Interviewer: The target is a DUF2812 domain-containing protein from Bacillaceae, possibly just one domain of it.

Target sequence: MRQTKYMMSGGLAFSEDKDMEKLRQFSLKGWHVSGFKFMGYTLKKGQSADYIYSIDYRSLNEEETEEYFDFFSSAGWTHIASEEECHLFRASKGRFTMAF

Starting minibinder: SNMSDREAERRLAEALRRHGVSPALQEEVAAALARVAAEPGYLDRLLDVVDSFSGKLSPELVEELKDILREFIEAQRQ

Predicted structure:
Amino acid sequence: MRQTKYMMSGGLAFSEDKDMEKLRQFSLKGWHVSGFKFMGYTLKKGQSADYIYSIDYRSLNEEETEEYFDFFSSAGWTHIASEEECHLFRASKGRFTMAF
Amino acid sequence: SNMSDREAERRLAEALRRHGVSPALQEEVAAALARVAAEPGYLDRLLDVVDSFSGKLSPELVEELKDILREFIEAQRQ
């Protein structure tokens, strides 16, 4: 059985920096964000790692999507999840972070 | 057509702000919704959560929040 958890967001409006730090703390304990959910985030069990999380806001059409994610990937940011214009990324601590 | 999780959250937050709800009470509402959202089948319980705040929120605001949630629930079932 796959192990999953739910992490509540810090509020209806924009506790984003606090949420990103909480996601990092969960990853240090082996729980990695896998997606957005209503009022929070889903997490999956994995190997403990020190990941840095960030959100970029961008309205994308279908043609722009591949280039957008390739840009972040080339800068060391793995795309985790999107909902509307909200795109969640992670990078290993100690990697250069030039996209944000 | 389909209201996303994020759009529903934005509309709920906007309604609470427009009605002058204190930040502490806004956090209370958010936490109650989030606790229900952590469980499977949560869509059927969201309206009940808002009704549980009838003593703390005006009837007009309660109905507005429920209208937003009804639209969200319908969108999730499409």
């Amino acid at each position: 059985m796959r192990q999953t958890k739910y992490m509540m967001s810090g509020g209806l409006a924009f506790s984003e920096d606090k949420d990103m730090e909480k996601l990092r703390q969960f990853s240090l304990k082996g729980w990695h964000v896998s997606g957005f959910k209503f009022m929070g985030y889903t997490l999956k069990k994995g190997q403990s790692a020190d990941y840095i999380y960030s959100i970029d806001y961008r309205s994308l059409n279908e043609e722009e999507t591949e280039e957008y994610f390739d840009f972040f990937s080339s800068a060391g940011w793995t795309h985790i999840a999107s909902e509307e214009e909200c795109h969640l990324f992670r990078a290993s601590k100690g990697r250069f972070t030039m996209a944000f | 057509s389909n209201m996303s999780d994020r759009e529903a959250e934005r509309r709920l937050a906007e309604a609470l702000r427009r009605h002058g709800v204190s930040p502490a009470l806004q956090e209370e509402v958010a936490a109650a919704l989030a606790r229900v959202a952590a469980e499977p089948g949560y869509l059927d319980r969201l309206l009940d959560v808002v009704d549980s705040f009838s003593g703390k929120l005006s009837p007009e605001l309660v109905e507005e929040l429920k209208d937003i949630l009804r639209e969200f629930i319908e969108a999730q079932r499409q």

How does this design sit?

Designer: Binder helix 1 lies against the target's F38 and M39 loop, with its start near the target's E83 and E84. Helix 2 reaches target Y6, M8 and L12, while helices 3 and 4 also touch target F38. All structures and binding effects here are computed estimates, untested by experiment.

Interviewer: Characterise a candidate with two binder swaps, E to K at position 9 and A to Y at position 37.

Designer: Predicted binding suffers badly, so the start remains our baseline. Binder E9 packs against target F38 and M39 and hydrogen-bonds to the M39 backbone, while A37 only grazes the target. The candidate has no reliable placement, so contacts cannot tell us which swap is responsible.

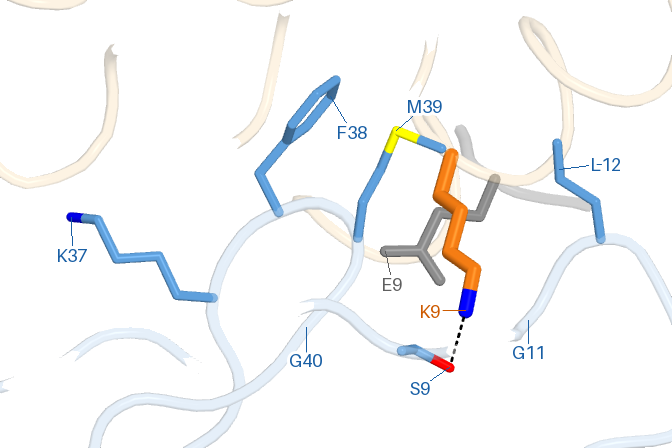
E to K at position 9 near target F38 and M39, with the old side chain gray, the new one orange and target residues blue. These views use one predicted model apiece and draw its polar contacts as dashes; some don't hold up in repeat predictions, and the text doesn't count them.

Interviewer: Would R to E at position 11 improve on the baseline?

Designer: No, it's predicted to be a lateral change, and we keep R11. Neither side chain makes lasting contact with the target, which probably explains why reversing the charge matters so little.

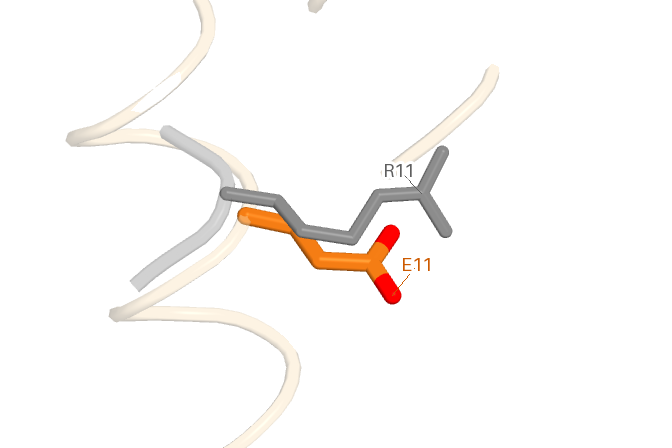
R to E at position 11, with no target residue close enough to draw.

Interviewer: Might D to N at position 5 be expected to bind more poorly?

Designer: No; it should bind better, and it becomes the baseline. Binder D5 puts a negative charge beside target E83. N5 keeps the packing and backbone hydrogen bonds, and its neutral amide adds a hydrogen bond to E83. Trading repulsion for a bond is the likely benefit.

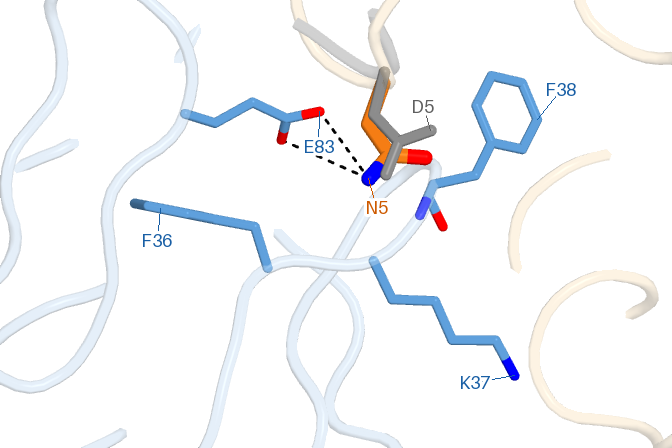
D to N at position 5, beside target F36, K37, F38 and E83.

Interviewer: Would S to K at position 4, with L to M at position 46, be a step backward?

Designer: No, the prediction is more like standing still, so neither is kept. Binder K4 still rests against target E83 and E84, but loses serine's hydrogen bond to E84 and forms no salt bridge. M46 covers target F38 as leucine does.

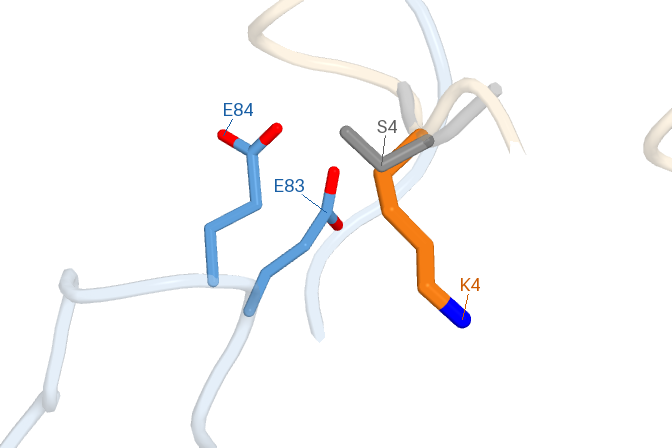
S to K at position 4, beside target E83 and E84.

Interviewer: Is E to G at position 7, with L to F at position 33, better, worse or the same?

Designer: Better, by prediction, and both enter the baseline. Glycine removes a negative charge near target E84. Binder L33 barely reaches target F38 and M39, whereas the larger phenylalanine packs against both. Binder R6 also gains a hydrogen bond to the target's G40 backbone. Either swap could account for the gain.

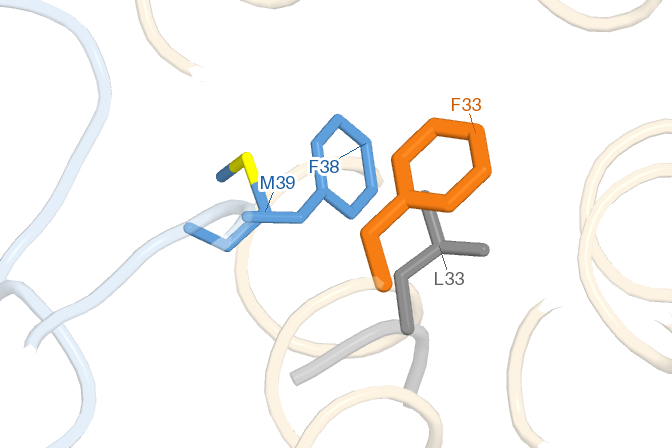
L to F at position 33, beside target F38 and M39.

Interviewer: Characterise G to Y at position 7 together with Y to I at position 42.

Designer: Strongly unfavourable: modelled binding falls, and the baseline stands. Binder G7 skims target E84, and Y7 finds no stable contact. Binder Y42 lies against target K37 and F38, but I42 loses both. The shorter side chain may not reach, though the swaps aren't separated.

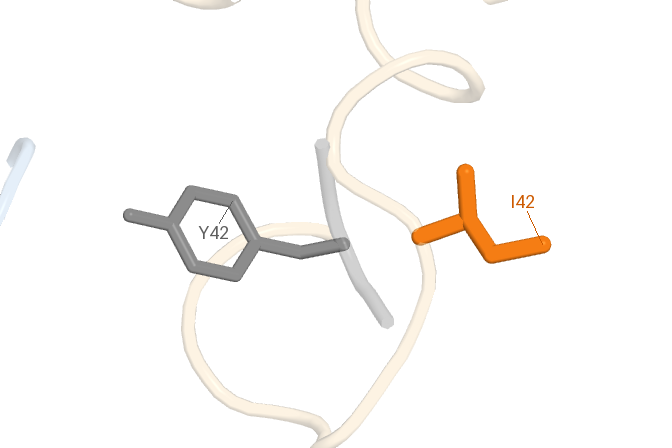
Y to I at position 42, with the old binder laid onto the new pose and no target residue close enough to draw.

Interviewer: Would N to Q at position 5, with R to V at position 10, give us a better binder?

Designer: No, a large predicted setback. Binder Q5 keeps its hydrogen bonds but stops packing on target E83. V10 cannot make arginine's salt bridge with target E84, and binder R6 loses its bonds to the target's K37 and G40 backbone. The missing charge pair is a plausible cause, but the longer amide may contribute.

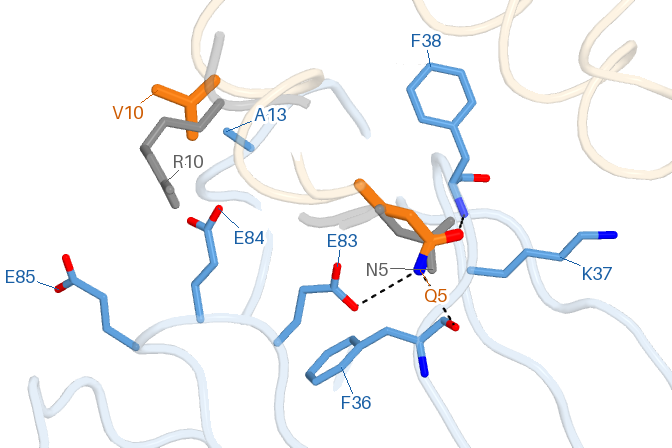
N to Q at position 5 and R to V at position 10, near target F36, F38, E83 and E84.

Interviewer: Might E to F at position 9, with Y to L at position 42, bind more poorly?

Designer: Yes, much poorer binding is expected. Binder F9 touches target G11, L12 and M39, but its ring cannot hydrogen-bond to the M39 backbone. L42, like isoleucine earlier, loses the tyrosine's contacts. That recurrence suggests Y42 matters, without proving it.

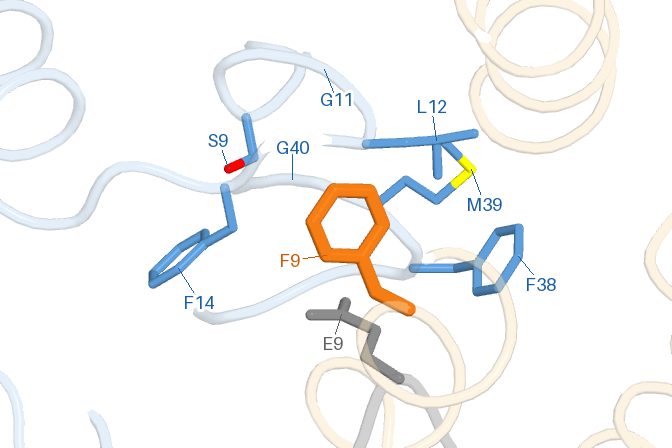
E to F at position 9, near target G11, L12, F38 and M39.

Interviewer: Would it be a step backward to combine E to D at position 9, L to K at position 46 and F to L at position 72?

Designer: Yes, predicted binding worsens sharply, and no dependable pose emerges. In the baseline, all three binder positions touch target F38. A charged lysine beside that ring, or a smaller residue at 72, could spoil its hydrophobic surroundings, but I can't single out a swap.

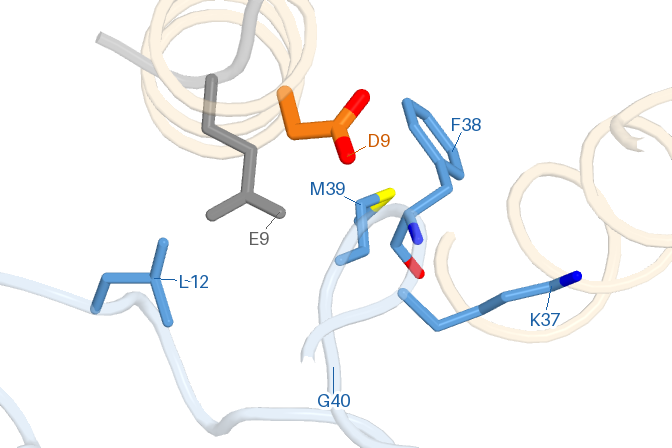
E to D at position 9, near target F38, M39 and G40.

Interviewer: Is the baseline better or worse for E to Q at position 9, L to F at position 12 and L to N at position 46?

Designer: Far worse, as modelled. Binder Q9 keeps the bond to the target's M39 backbone but leaves F38. F12 touches target F38 as leucine does, while polar N46 loses that contact. Stripping hydrophobic cover from the ring may be the cost, though three things change at once.

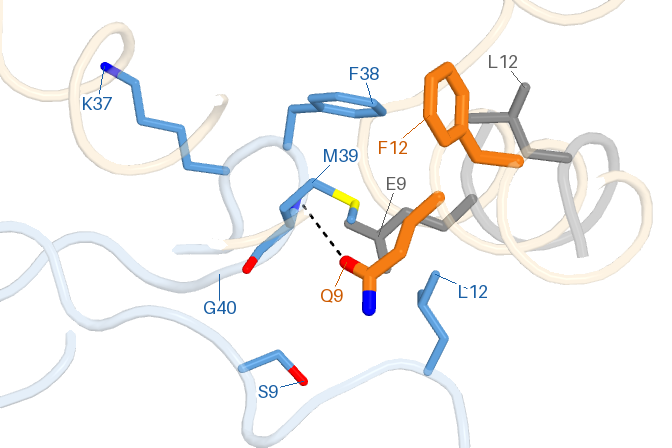
E to Q at position 9 and L to F at position 12, near target L12, F38 and M39.

Interviewer: Characterise E to M at position 9 by itself.

Designer: Neutral: predicted binding is essentially unaltered, and E9 stays. Binder M9 packs on target M39 but gives up the backbone bond and the F38 contact, while binder R6 shifts toward target Y57 and C86. So that bond looks dispensable, and the earlier losses may owe much to the accompanying swaps.

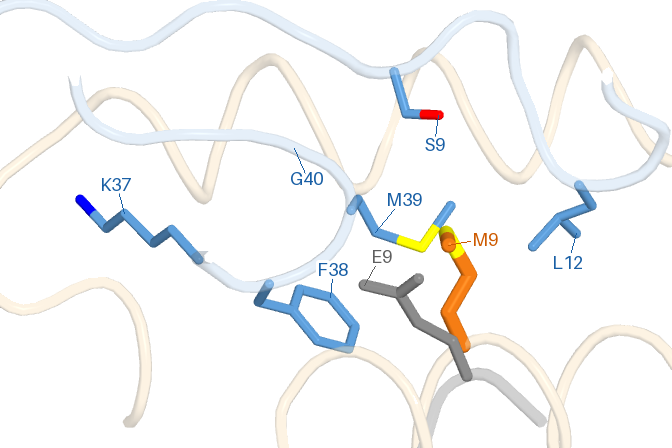
E to M at position 9, near target F38, M39 and G40.

Interviewer: Would A to M at position 37 improve on the baseline?

Designer: No, the prediction is a setback. Binder A37 already fits against target Y6 and F38. Methionine adds target K37, but binder A38 loses target Y6 and R6 loses its bonds to the loop backbone. The extra bulk may disturb the neighbouring fit.

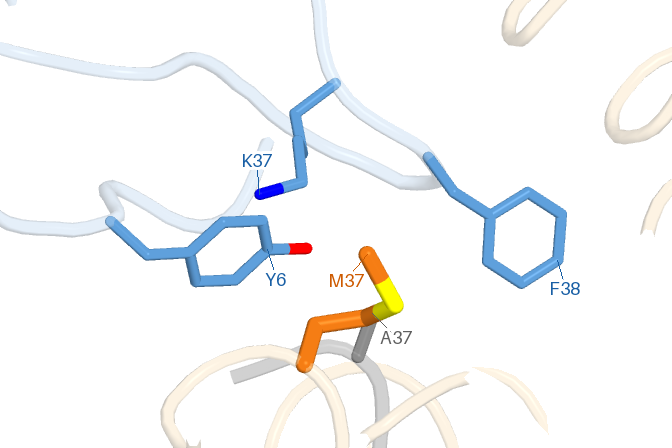
A to M at position 37, beside target Y6, K37 and F38.

Interviewer: Might A to I at position 37 be expected to bind more poorly?

Designer: Yes, poorer binding is expected, so alanine stays. Binder I37 adds contacts with target K37 and M39, including a backbone hydrogen bond. Yet binder A30 loses target L12, and Y42 loses target F38. More contact at one position can apparently cost fit elsewhere.

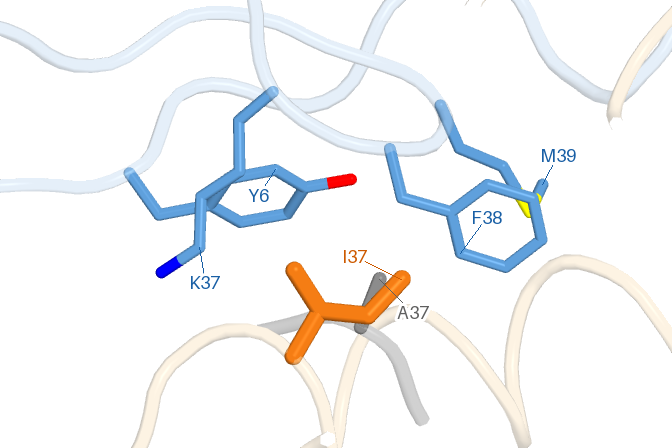
A to I at position 37, beside target Y6, K37, F38 and M39.

Interviewer: Would R to E at position 18, with F to Y at position 72, be a step backward?

Designer: No, it's predicted to stand still, and the baseline is unchanged. Binder position 18 has no persistent target contact either way. Y72 keeps an aromatic ring against target F38, so its added hydroxyl seems tolerated.

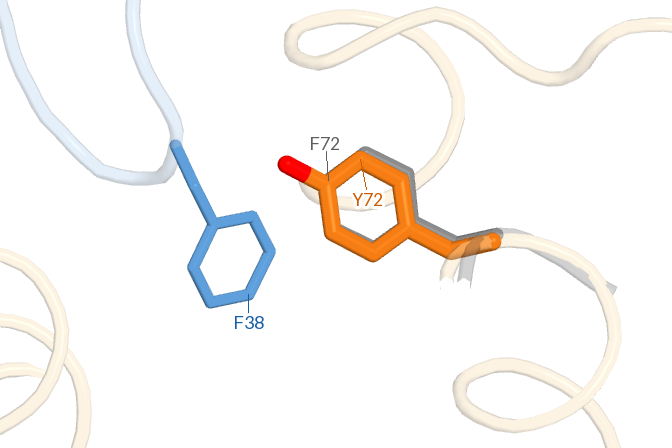
F to Y at position 72, beside target F38.

Interviewer: Is a candidate with E to D at position 9, L to V at position 12 and F to Y at position 72 better, worse or the same?

Designer: Better in the prediction, and all three join the baseline. Binder D9 leaves target F38 but keeps the M39 backbone bond. V12 touches both residues, where leucine touches only F38, and Y72 stays on F38. Binder A8 now meets that ring too, and R6 trades its loop bonds for target Y57. The shorter side chains may let helix 1 settle differently, but no swap earns individual credit.

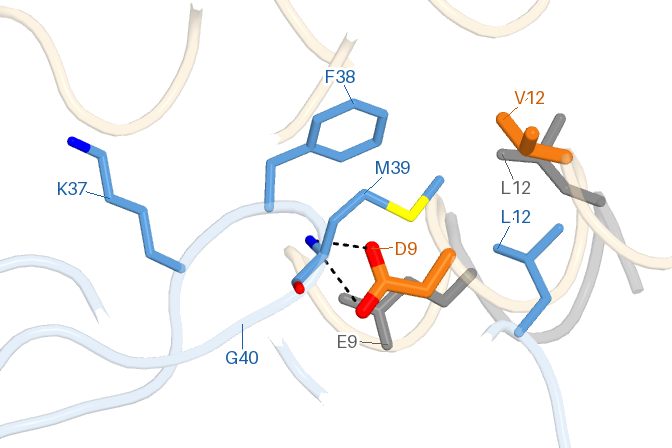
E to D at position 9 and L to V at position 12, near target L12, F38 and M39.

Interviewer: Characterise A to G at position 13 together with F to N at position 33.

Designer: Very unfavourable: computed binding drops steeply, and neither is kept. Binder G13 nearly loses alanine's contact with target L12, and glycine tends to loosen helices. N33 still touches target F38 but loses M39. Both remove hydrophobic surface, which probably hurts.

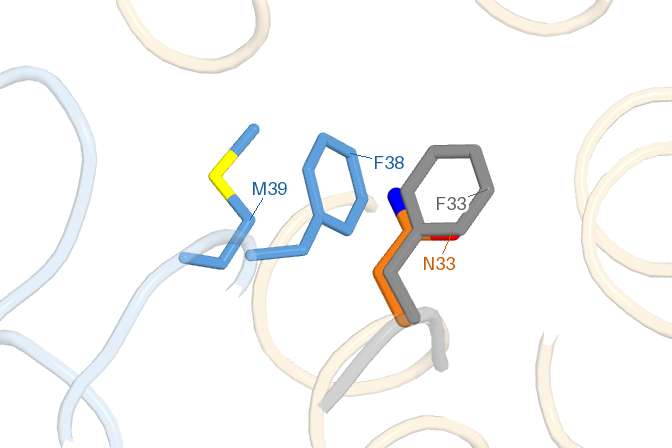
F to N at position 33, beside target F38 and M39.

Interviewer: Would A to V at position 8 improve on the baseline?

Designer: No, it's a predicted setback. Both binder side chains touch target F38, and the contacts don't explain the difference. Valine's branching may suit the helix less well.

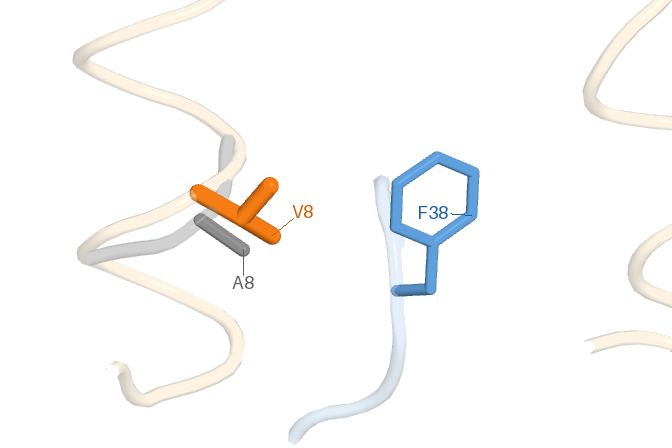
A to V at position 8, beside target F38.

Interviewer: Which design comes out best overall?

Designer: The baseline carrying N5, G7, D9, V12, F33 and Y72. It is predicted to bind far better than the start, with a confidently modelled interface.

Final sequence: SNMSNRGADRRVAEALRRHGVSPALQEEVAAAFARVAAEPGYLDRLLDVVDSFSGKLSPELVEELKDILREYIEAQRQ

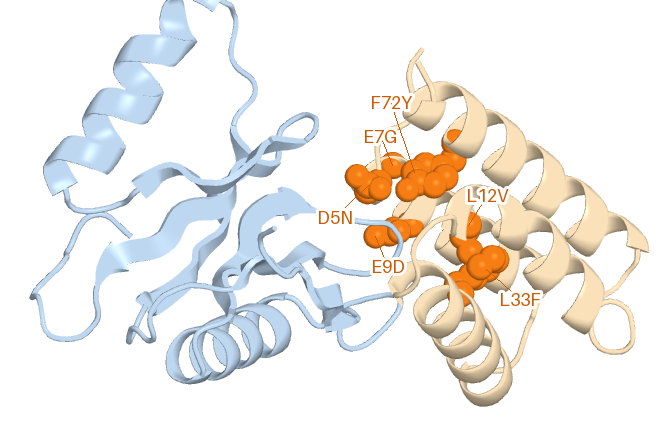
The final complex, with the target pale blue, the binder pale orange and side chains that differ from the start as orange spheres.

Interviewer: What does this target want from a binder?

Designer: The predictions favor hydrophobic cover around target F38 and M39: valine at binder position 12, phenylalanine at 33, leucine or methionine at 46, and an aromatic ring at 72. They favor keeping binder Y42 against target K37, and small alanines at 8, 13 and 37. Position 9 is more flexible, with aspartate bonding to the target's M39 backbone in the best design.

Near target E83 and E84, they favor a neutral amide at binder position 5, no acid at 7, and R10 kept for its salt bridge, though several of these preferences rest on combined swaps. They argue against acids facing that acidic patch, polar replacements at 33 or 46, and extra bulk at 8 or 37.